A binder for this site has to cover exposed hydrophobic side chains on a mostly helical surface while accommodating the long, positively charged arginine and lysine beside them. The target is a UPF0033 domain-containing protein from Caldivirga, possibly a single domain of it, and the binder is a 116-residue nanobody. All structures and binding effects here come from computation rather than measurement.

Target sequence: MSTQYEINVSGMSCPTPLNVVARELVKVPIGSRFVIKTDDYVCYMMLLRFLKILGESVENNIEQGNSYIIIGVRNT

Starting nanobody: QLQLVESGGGLVQAGGSLRLSCTASGSTDFFGWFRQGPGKEREFVAVIEYNGIFFYYVDSVKGRFTISRDNAKNTLYLQMNSLKSEDTAVYYCAAQTESPPDYVYWGKGTRVTVSS

The two are predicted to dock like this:
């Protein structure tokens, strides 16, 4: 299974990751899976809320040390 | 339970302006606008974060619409300028609270009709 839509925003302070994700998500086809990687816990929590209000699905969110990963699906 | 009440919709000629308001029954984190045109799916319009540091617009309204919020009144605004017939829709207010963080509350909507 290939994860073709990665959006890596590690090393960025809030709110920059939200702007980057918003811009990159338009490139993800509806129905396709995407992966967001960040190392800022506040932005990770804001991204989860942002995806939810946008109507995107979050399939999984993983915390590994200071790395935070969100696996989502672009909805119609 | 957060309650959201929109107001300010109406009939306006193309090129005109309207200002929508949405009053929440409590404090919000993300606060935003969506719209649903005739026969279409509901679409994102704009969102603003509590401190106003982050805001985002769909491309089709950039430069014409301005989102803002007044946290003392728990109120969200959408200033709509240079209105076009394709802006005709029911406009919905949506909001999240910090707790519970994964829930989105919705208003009942306010109708905007732009005549040519």
């Amino acid at each position: 299974m290939s994860t073709q839509y990665e959006i890596n925003v590690s090393g960025m302070s809030c709110p920059t990751p939200l702007n980057v994700v918003a811009r990159e998500l338009v490139k993800v086809p509806i129905g396709s899976r995407f992966v967001i990687k960040t190392d800022d816990y506040v932005c990770y929590m804001m991204l989860l809320r942002f995806l939810k209000i946008l109507g995107e699905s979050v399939e999984n969110n993983i915390e590994q040390g200071n790395s935070y990963i969100i696996i989502g699906v672009r909805n119609t | 339970q957060l309650q959201l009440v929109e107001s300010g919709g109406g009939l306006v000629q193309a090129g005109g302006s309207l200002r929508l308001s949405c009053t929440a029954s409590g404090s919000t984190d993300f606060f935003g606008w969506f719209r649903q045109g005739p026969g279409k799916e509901r679409e994102f319009v704009a969102v603003i974060e509590y401190n106003g540091i982050f805001f985002y617009y769909v491309d089709s309204v950039k430069g014409r619409f301005t989102i803002s919020r007044d946290n003392a009144k728990n109120t969200l605004y959408l200033q709509m300028n240079s209105l076009k017939s394709e802006d005709t829709a029911v406009y919905y207010c949506a909001a999240q609270t910090e707790s519970p963080p994964d829930y989105v509350y919705w208003g009942k909507g306010t109708r905007v009709t732009v005549s040519s």

Numbering runs sequentially along each chain and follows no antibody scheme. In the starting model, binder Phe54 lies against target Pro15, Leu18, Asn19 and Phe50, and binder Phe30 against target Leu18, Arg49, Phe50 and Ile53. Binder Asp29, Gln96 and Glu98 gather around target Arg49. Each candidate is made from the best design so far, called the reference, which is initially the starting nanobody.

The first candidate is E49L/F54L/A94F. Binder Glu49 rests on target Met46, binder Phe54 covers the patch around target Leu18, and binder Ala94 grazes target Ile53. Against the target, this form is predicted to perform far worse than the reference. No reliable binding pose emerges. Leucine may cover the patch less fully than a flat ring, or the added bulk at binder position 94 may not fit.

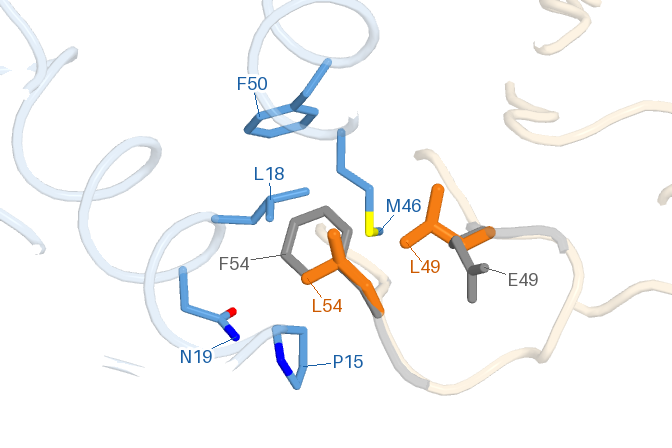
F54L and E49L are overlaid on the reference pose near target Pro15, Leu18, Asn19, Met46 and Phe50, with old side chains gray, new ones orange and target residues blue. Each close-up shows one of several predicted models, with close polar atoms joined by dashes; the discussion ignores those that don't recur across predictions.

I53E/F54W/F55Y changes three consecutive binder residues: Ile53, which touches target Pro15, Phe54 on its patch, and Phe55, which brushes target Asn19. The variant is expected to bind far less avidly than the reference. Its placement is uncertain, but a charge beside the target's proline and an oversized indole are both plausible costs.

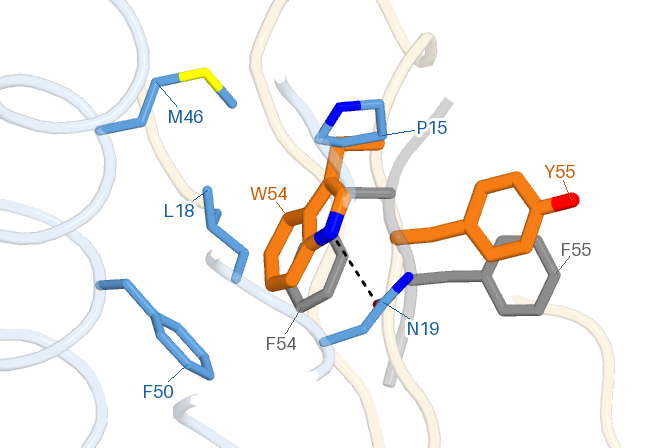
F54W and F55Y appear with target Pro15, Leu18, Asn19, Met46 and Phe50.

F54Y/Y56N/P101S adds a hydroxyl to binder Phe54 and replaces binder Tyr56, which leans on target Ala22, and binder Pro101, which skims target Arg49. When these substitutions enter the reference, predicted binding declines sharply. The complex has no well-defined arrangement. Burying a hydroxyl without a partner could be costly, as could uncovering the target's alanine.

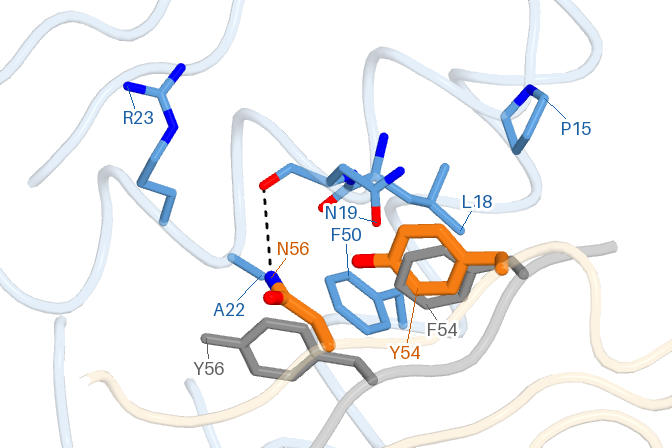
F54Y and Y56N are shown near target Pro15, Leu18, Asn19, Ala22, Arg23 and Phe50.

F30P/F54L/A95R replaces both binder rings that meet target Leu18 and Phe50, along with binder Ala95, in marginal contact with target Ile53. Against the reference, it is predicted to lose heavily on binding. The new contacts cannot be assigned. Losing two rings presumably removes much hydrophobic contact, and proline may also distort the backbone.

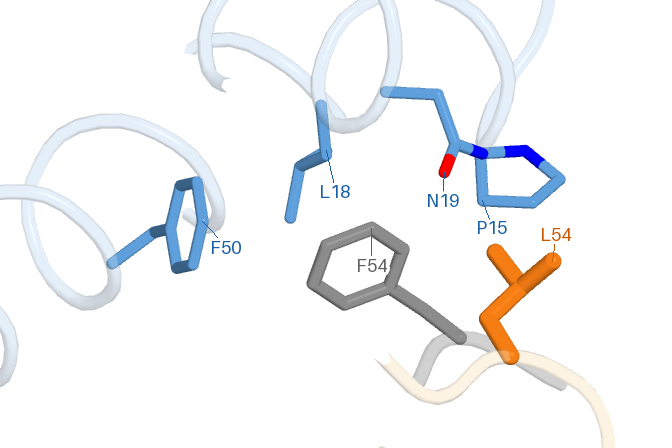
F54L is overlaid on the reference pose beside target Pro15, Leu18, Asn19 and Phe50.

D29E/E49R/Y56F alters the binder's salt bridge to target Arg49 and its contacts with target Met46 and Ala22, respectively. These substitutions are expected to make the nanobody bind far worse. There is no dependable pose to inspect. An added arginine may suit this already basic surface poorly, though the longer acid or missing hydroxyl could also matter.

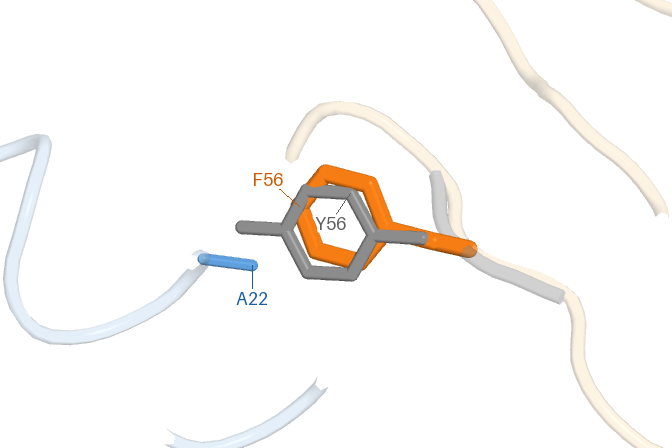
Y56F is overlaid on the reference pose next to target Ala22.

V47I/D102N enlarges binder Val47, which sits against target Phe50 and Ile53, and neutralizes binder Asp102, which just reaches target Lys52. In the model, this form performs far worse than the reference. Although both changes are conservative, the nanobody finds no convincing position. The valine may have no room for another carbon, or the acid may supply useful attraction at a distance.

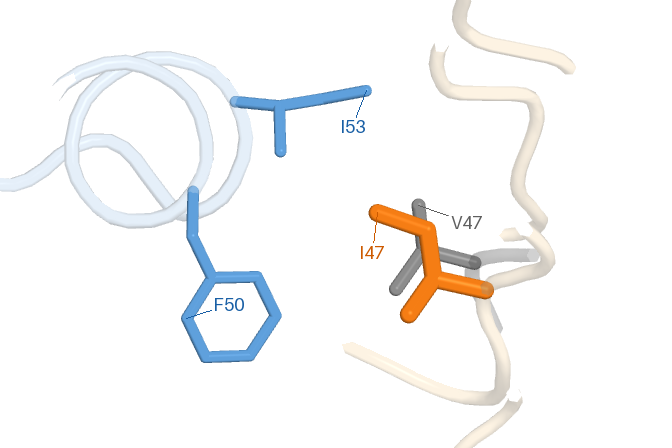
V47I is shown with target Phe50 and Ile53.

E49G/F55T/E98L removes the binder side chain on target Met46 and shrinks the one near target Asn19. It also replaces binder Glu98, which lies along target Arg49 and hydrogen-bonds to it through its own backbone. The variant is predicted to bind far less avidly than the reference. Its pose is unresolved, and the loss of two acids near a basic site is one possible cause.

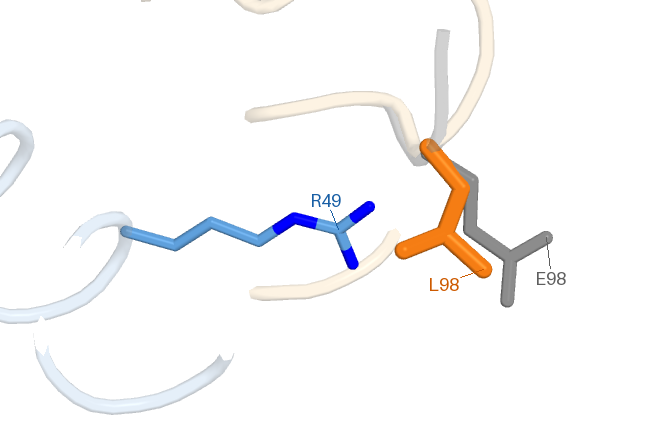
E98L is overlaid on the reference pose beside target Arg49.

Q96I/E98W/D102Q changes the binder's third loop. Binder Gln96 hydrogen-bonds to the backbone of target Arg49 and contacts both that residue and target Ile53, while the two acids lie by target Arg49 and Lys52. With these substitutions, computed binding falls steeply. No trustworthy complex results, perhaps because the loop gains bulk while losing charge and polar contacts.

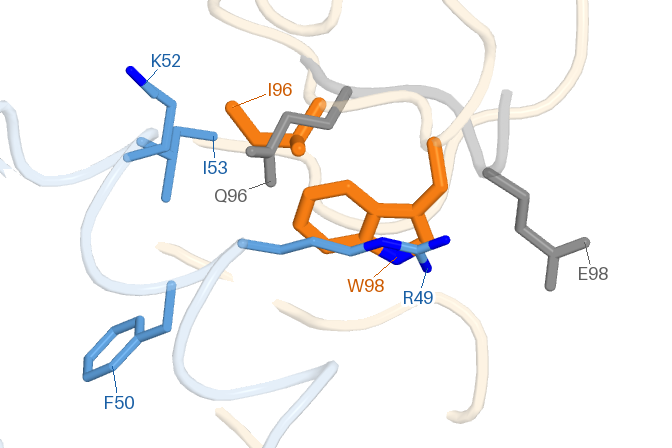
Q96I and E98W are overlaid on the reference pose near target Arg49, Phe50, Lys52 and Ile53.

E49V/E98Y exchanges the binder glutamates at target Met46 and Arg49 for a branched and an aromatic side chain. It is expected to lose to the reference by a wide margin. The binding geometry is uncertain, but removing negative charge again offers a possible explanation.

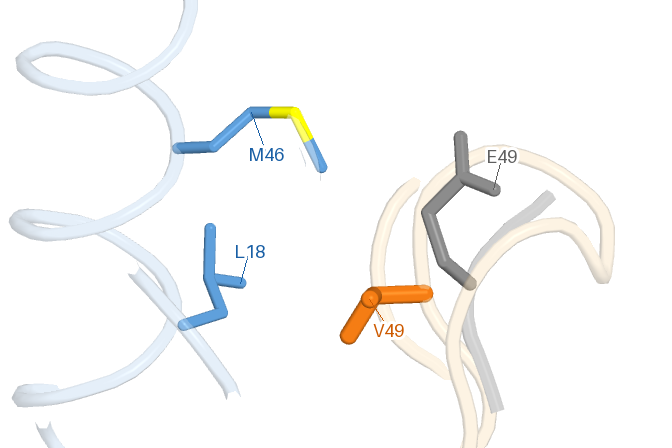
E49V is overlaid on the reference pose with target Leu18 and Met46.

E49D/Q96Y shortens the binder acid on target Met46 and puts a ring where binder Gln96 meets target Arg49 and Ile53. The pair is predicted to make the nanobody bind better, and it becomes the reference. Binder Asp49 still touches target Met46, while binder Tyr96 gives up the hydrogen bond and spreads across target Arg49, Lys52 and Ile53. Binder Phe30 gains contact with target Met46, and binder Glu98 trades its backbone hydrogen bond for a salt bridge to target Arg49. The ring may suit the hydrocarbon stems of arginine and lysine, although neither substitution is tested alone.

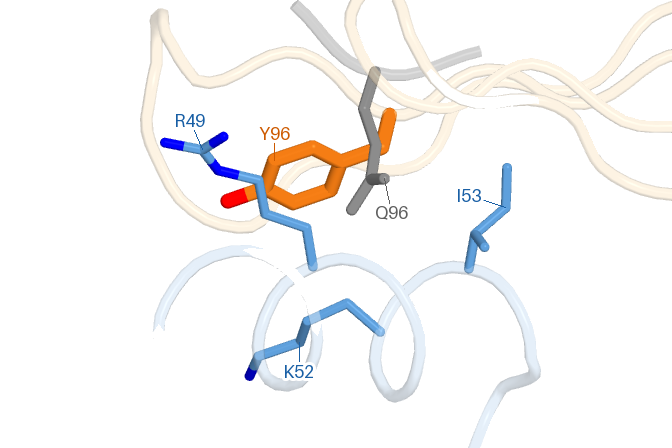
Q96Y appears with target Arg49, Lys52 and Ile53.

D29T/Y96L/E98L replaces that new tyrosine and both binder acids that form salt bridges with target Arg49. This form is predicted to perform on a par with the reference, which stays in place. Binder Leu96 reaches the same residues as the tyrosine, binder Thr29 rests against target Arg49, and binder Leu98 only grazes it. The salt bridges appear dispensable here, though a gain from one substitution could mask a loss from another.

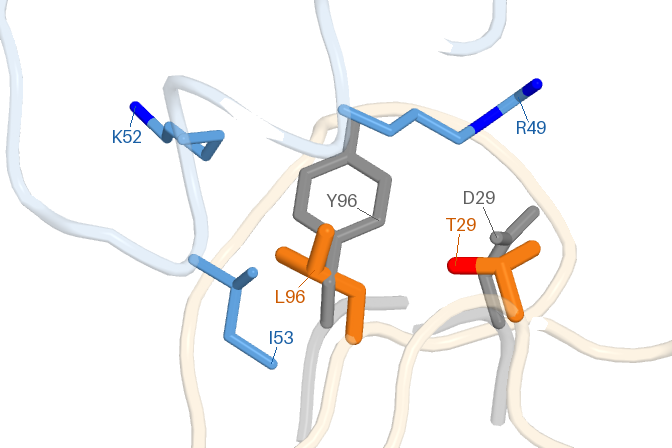
Y96L and D29T are shown beside target Arg49, Lys52 and Ile53.

T97A/S99D/Y103T changes three binder loop residues that have no lasting contact with the target. The variant is predicted to bind more avidly than the reference, and all three substitutions carry forward. The new residues make no steady contact either, so contacts do not explain the gain. Loop shape or the added negative charge might contribute.

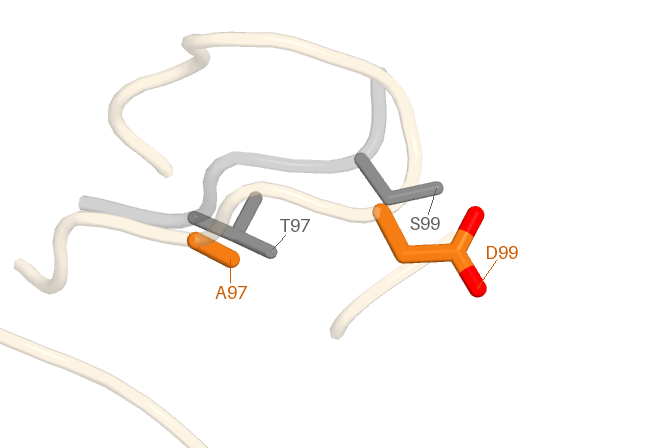
T97A and S99D are shown with no target residue close enough to draw.

Y96E/E98D/V104F affects binder Tyr96, now against target Arg49 and Lys52, binder Glu98, paired with target Arg49, and binder Val104, against target Lys52 and Ile53. When it is introduced, modelled binding declines sharply. The nanobody cannot be placed with confidence. Glutamate may be a poor replacement for a packing ring even near positive charges, and phenylalanine may crowd the valine's space.

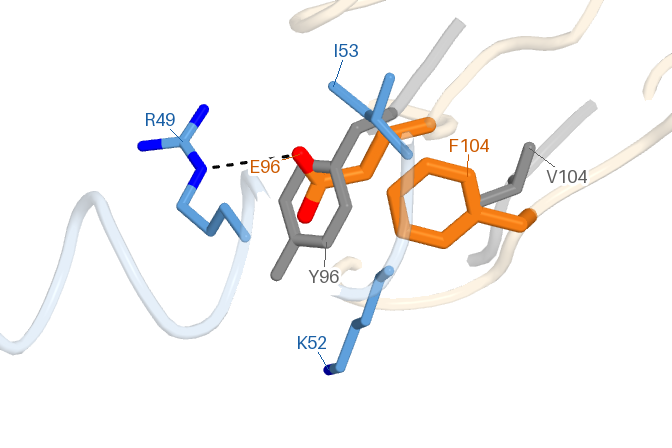
V104F and Y96E appear near target Arg49, Lys52 and Ile53.

D29G/F30I/I53D removes the binder's Asp29 salt bridge to target Arg49, replaces its ring spanning target Met46, Arg49, Phe50 and Ile53, and puts an acid at its contact with target Pro15. Against the reference, it is expected to lose badly. No clear pose remains. Isoleucine may lack the ring's reach, though either accompanying change could be responsible.

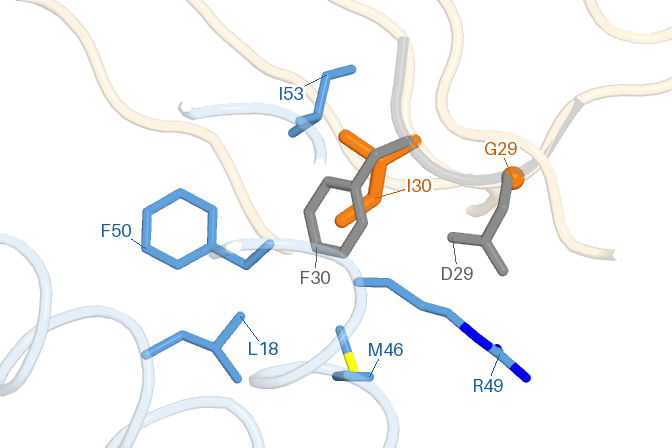
F30I and D29G are overlaid on the reference pose near target Leu18, Met46, Arg49, Phe50 and Ile53.

D29S/D49T/Y96N puts small, neutral polar residues in place of the binder acids at target Arg49 and Met46 and the binder ring on target Arg49 and Lys52. The set is expected to make the nanobody bind far worse. Binder Ser29 and Thr49 scarcely reach their partners, binder Asn96 contacts target Ile53 instead, and binder Val47 loses target Phe50. The likely cause is thinner contact at several places at once.

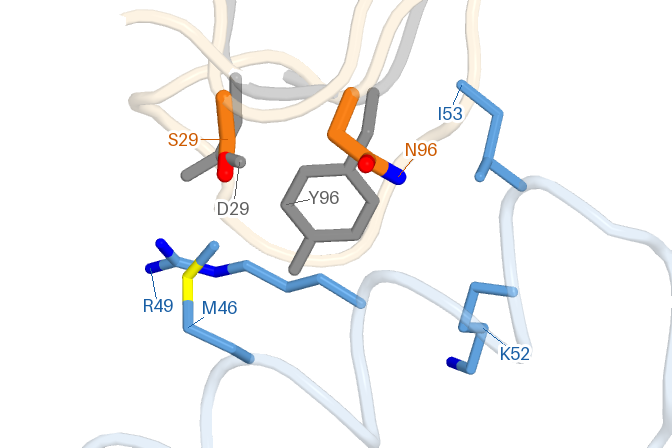
Y96N and D29S are shown with target Met46, Arg49, Lys52 and Ile53.

Y50R/F55T/Y96L replaces three binder aromatics: Tyr50, with no persistent target contact, Phe55, at the edge of target Asn19, and Tyr96, on target Arg49 and Lys52. This form is predicted to perform better and becomes the reference. Each new residue keeps its predecessor's contact pattern, and binder Ala94 eases away from target Ile53, so the contacts leave the gain unexplained. Leucine appears sufficient at binder position 96, but cannot be credited separately.

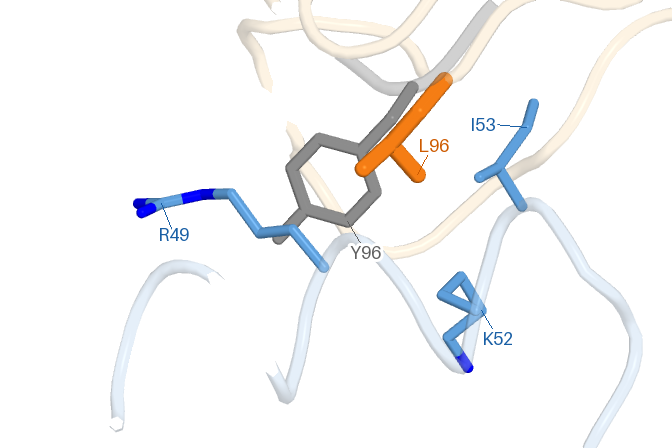
Y96L appears beside target Arg49, Lys52 and Ile53.

F54M/A94Y puts a flexible chain where binder Phe54 covers target Pro15, Leu18, Asn19 and Phe50, and enlarges binder Ala94, lightly touching target Ile53. The variant is expected to bind far less avidly than the reference. It has no credible pose. As in the first candidate, the lost ring and the added bulk cannot be told apart as causes.

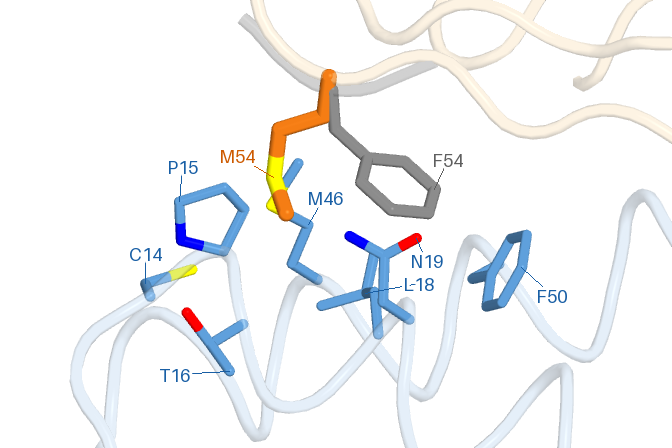
F54M is overlaid on the reference pose among target residues including Pro15, Leu18, Asn19 and Phe50.

D49G/P101A trims binder Asp49, on target Met46, and binder Pro101, at the fringe of target Arg49. With this pair in the reference, predicted binding declines. Neither new residue keeps a steady contact. Uncovering the methionine, losing a charge or loosening the backbone could each account for the drop.

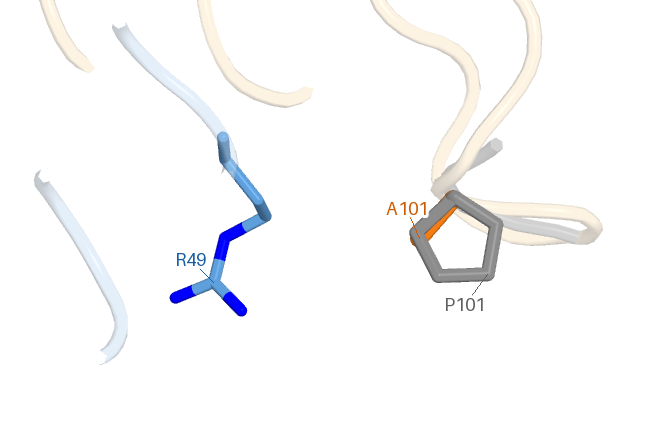
P101A is shown with target Arg49.

The best design overall is E49D/Y50R/F55T/Q96L/T97A/S99D/Y103T. It is predicted to bind far better than the starting nanobody, and its interface is modelled with confidence.

Final nanobody: QLQLVESGGGLVQAGGSLRLSCTASGSTDFFGWFRQGPGKEREFVAVIDRNGIFTYYVDSVKGRFTISRDNAKNTLYLQMNSLKSEDTAVYYCAALAEDPPDTVYWGKGTRVTVSS

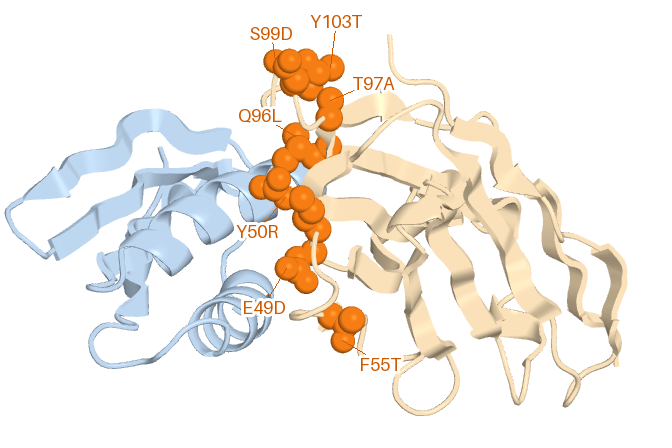
The final complex shows the target in pale blue and the binder in pale orange, with side chains that differ from the start as orange spheres.

The predictions favor a hydrophobic center with phenylalanines at binder positions 30 and 54, both meeting target Leu18 and Phe50. Every candidate that replaces either ring is predicted to fare far worse, although each also carries other substitutions. Around them, binder Val47 covers target Phe50 and Ile53, binder Val104 meets target Lys52 and Ile53, binder Phe44 touches target Leu54, and binder Tyr56 rests on target Ala22.

At the charged edge, the favored designs place leucine or tyrosine at binder position 96 against target Arg49 and Lys52. They keep aspartate at binder position 49 beside target Met46, and at binder position 29 for a salt bridge to target Arg49, though threonine is tolerated at 29 in one combination. Binder positions with little direct contact are also worth varying. The predictions argue against combinations that enlarge binder positions 47, 94, 95 or 104, put an acid at 53, put glutamate or asparagine at 96, or remove the acid at 49.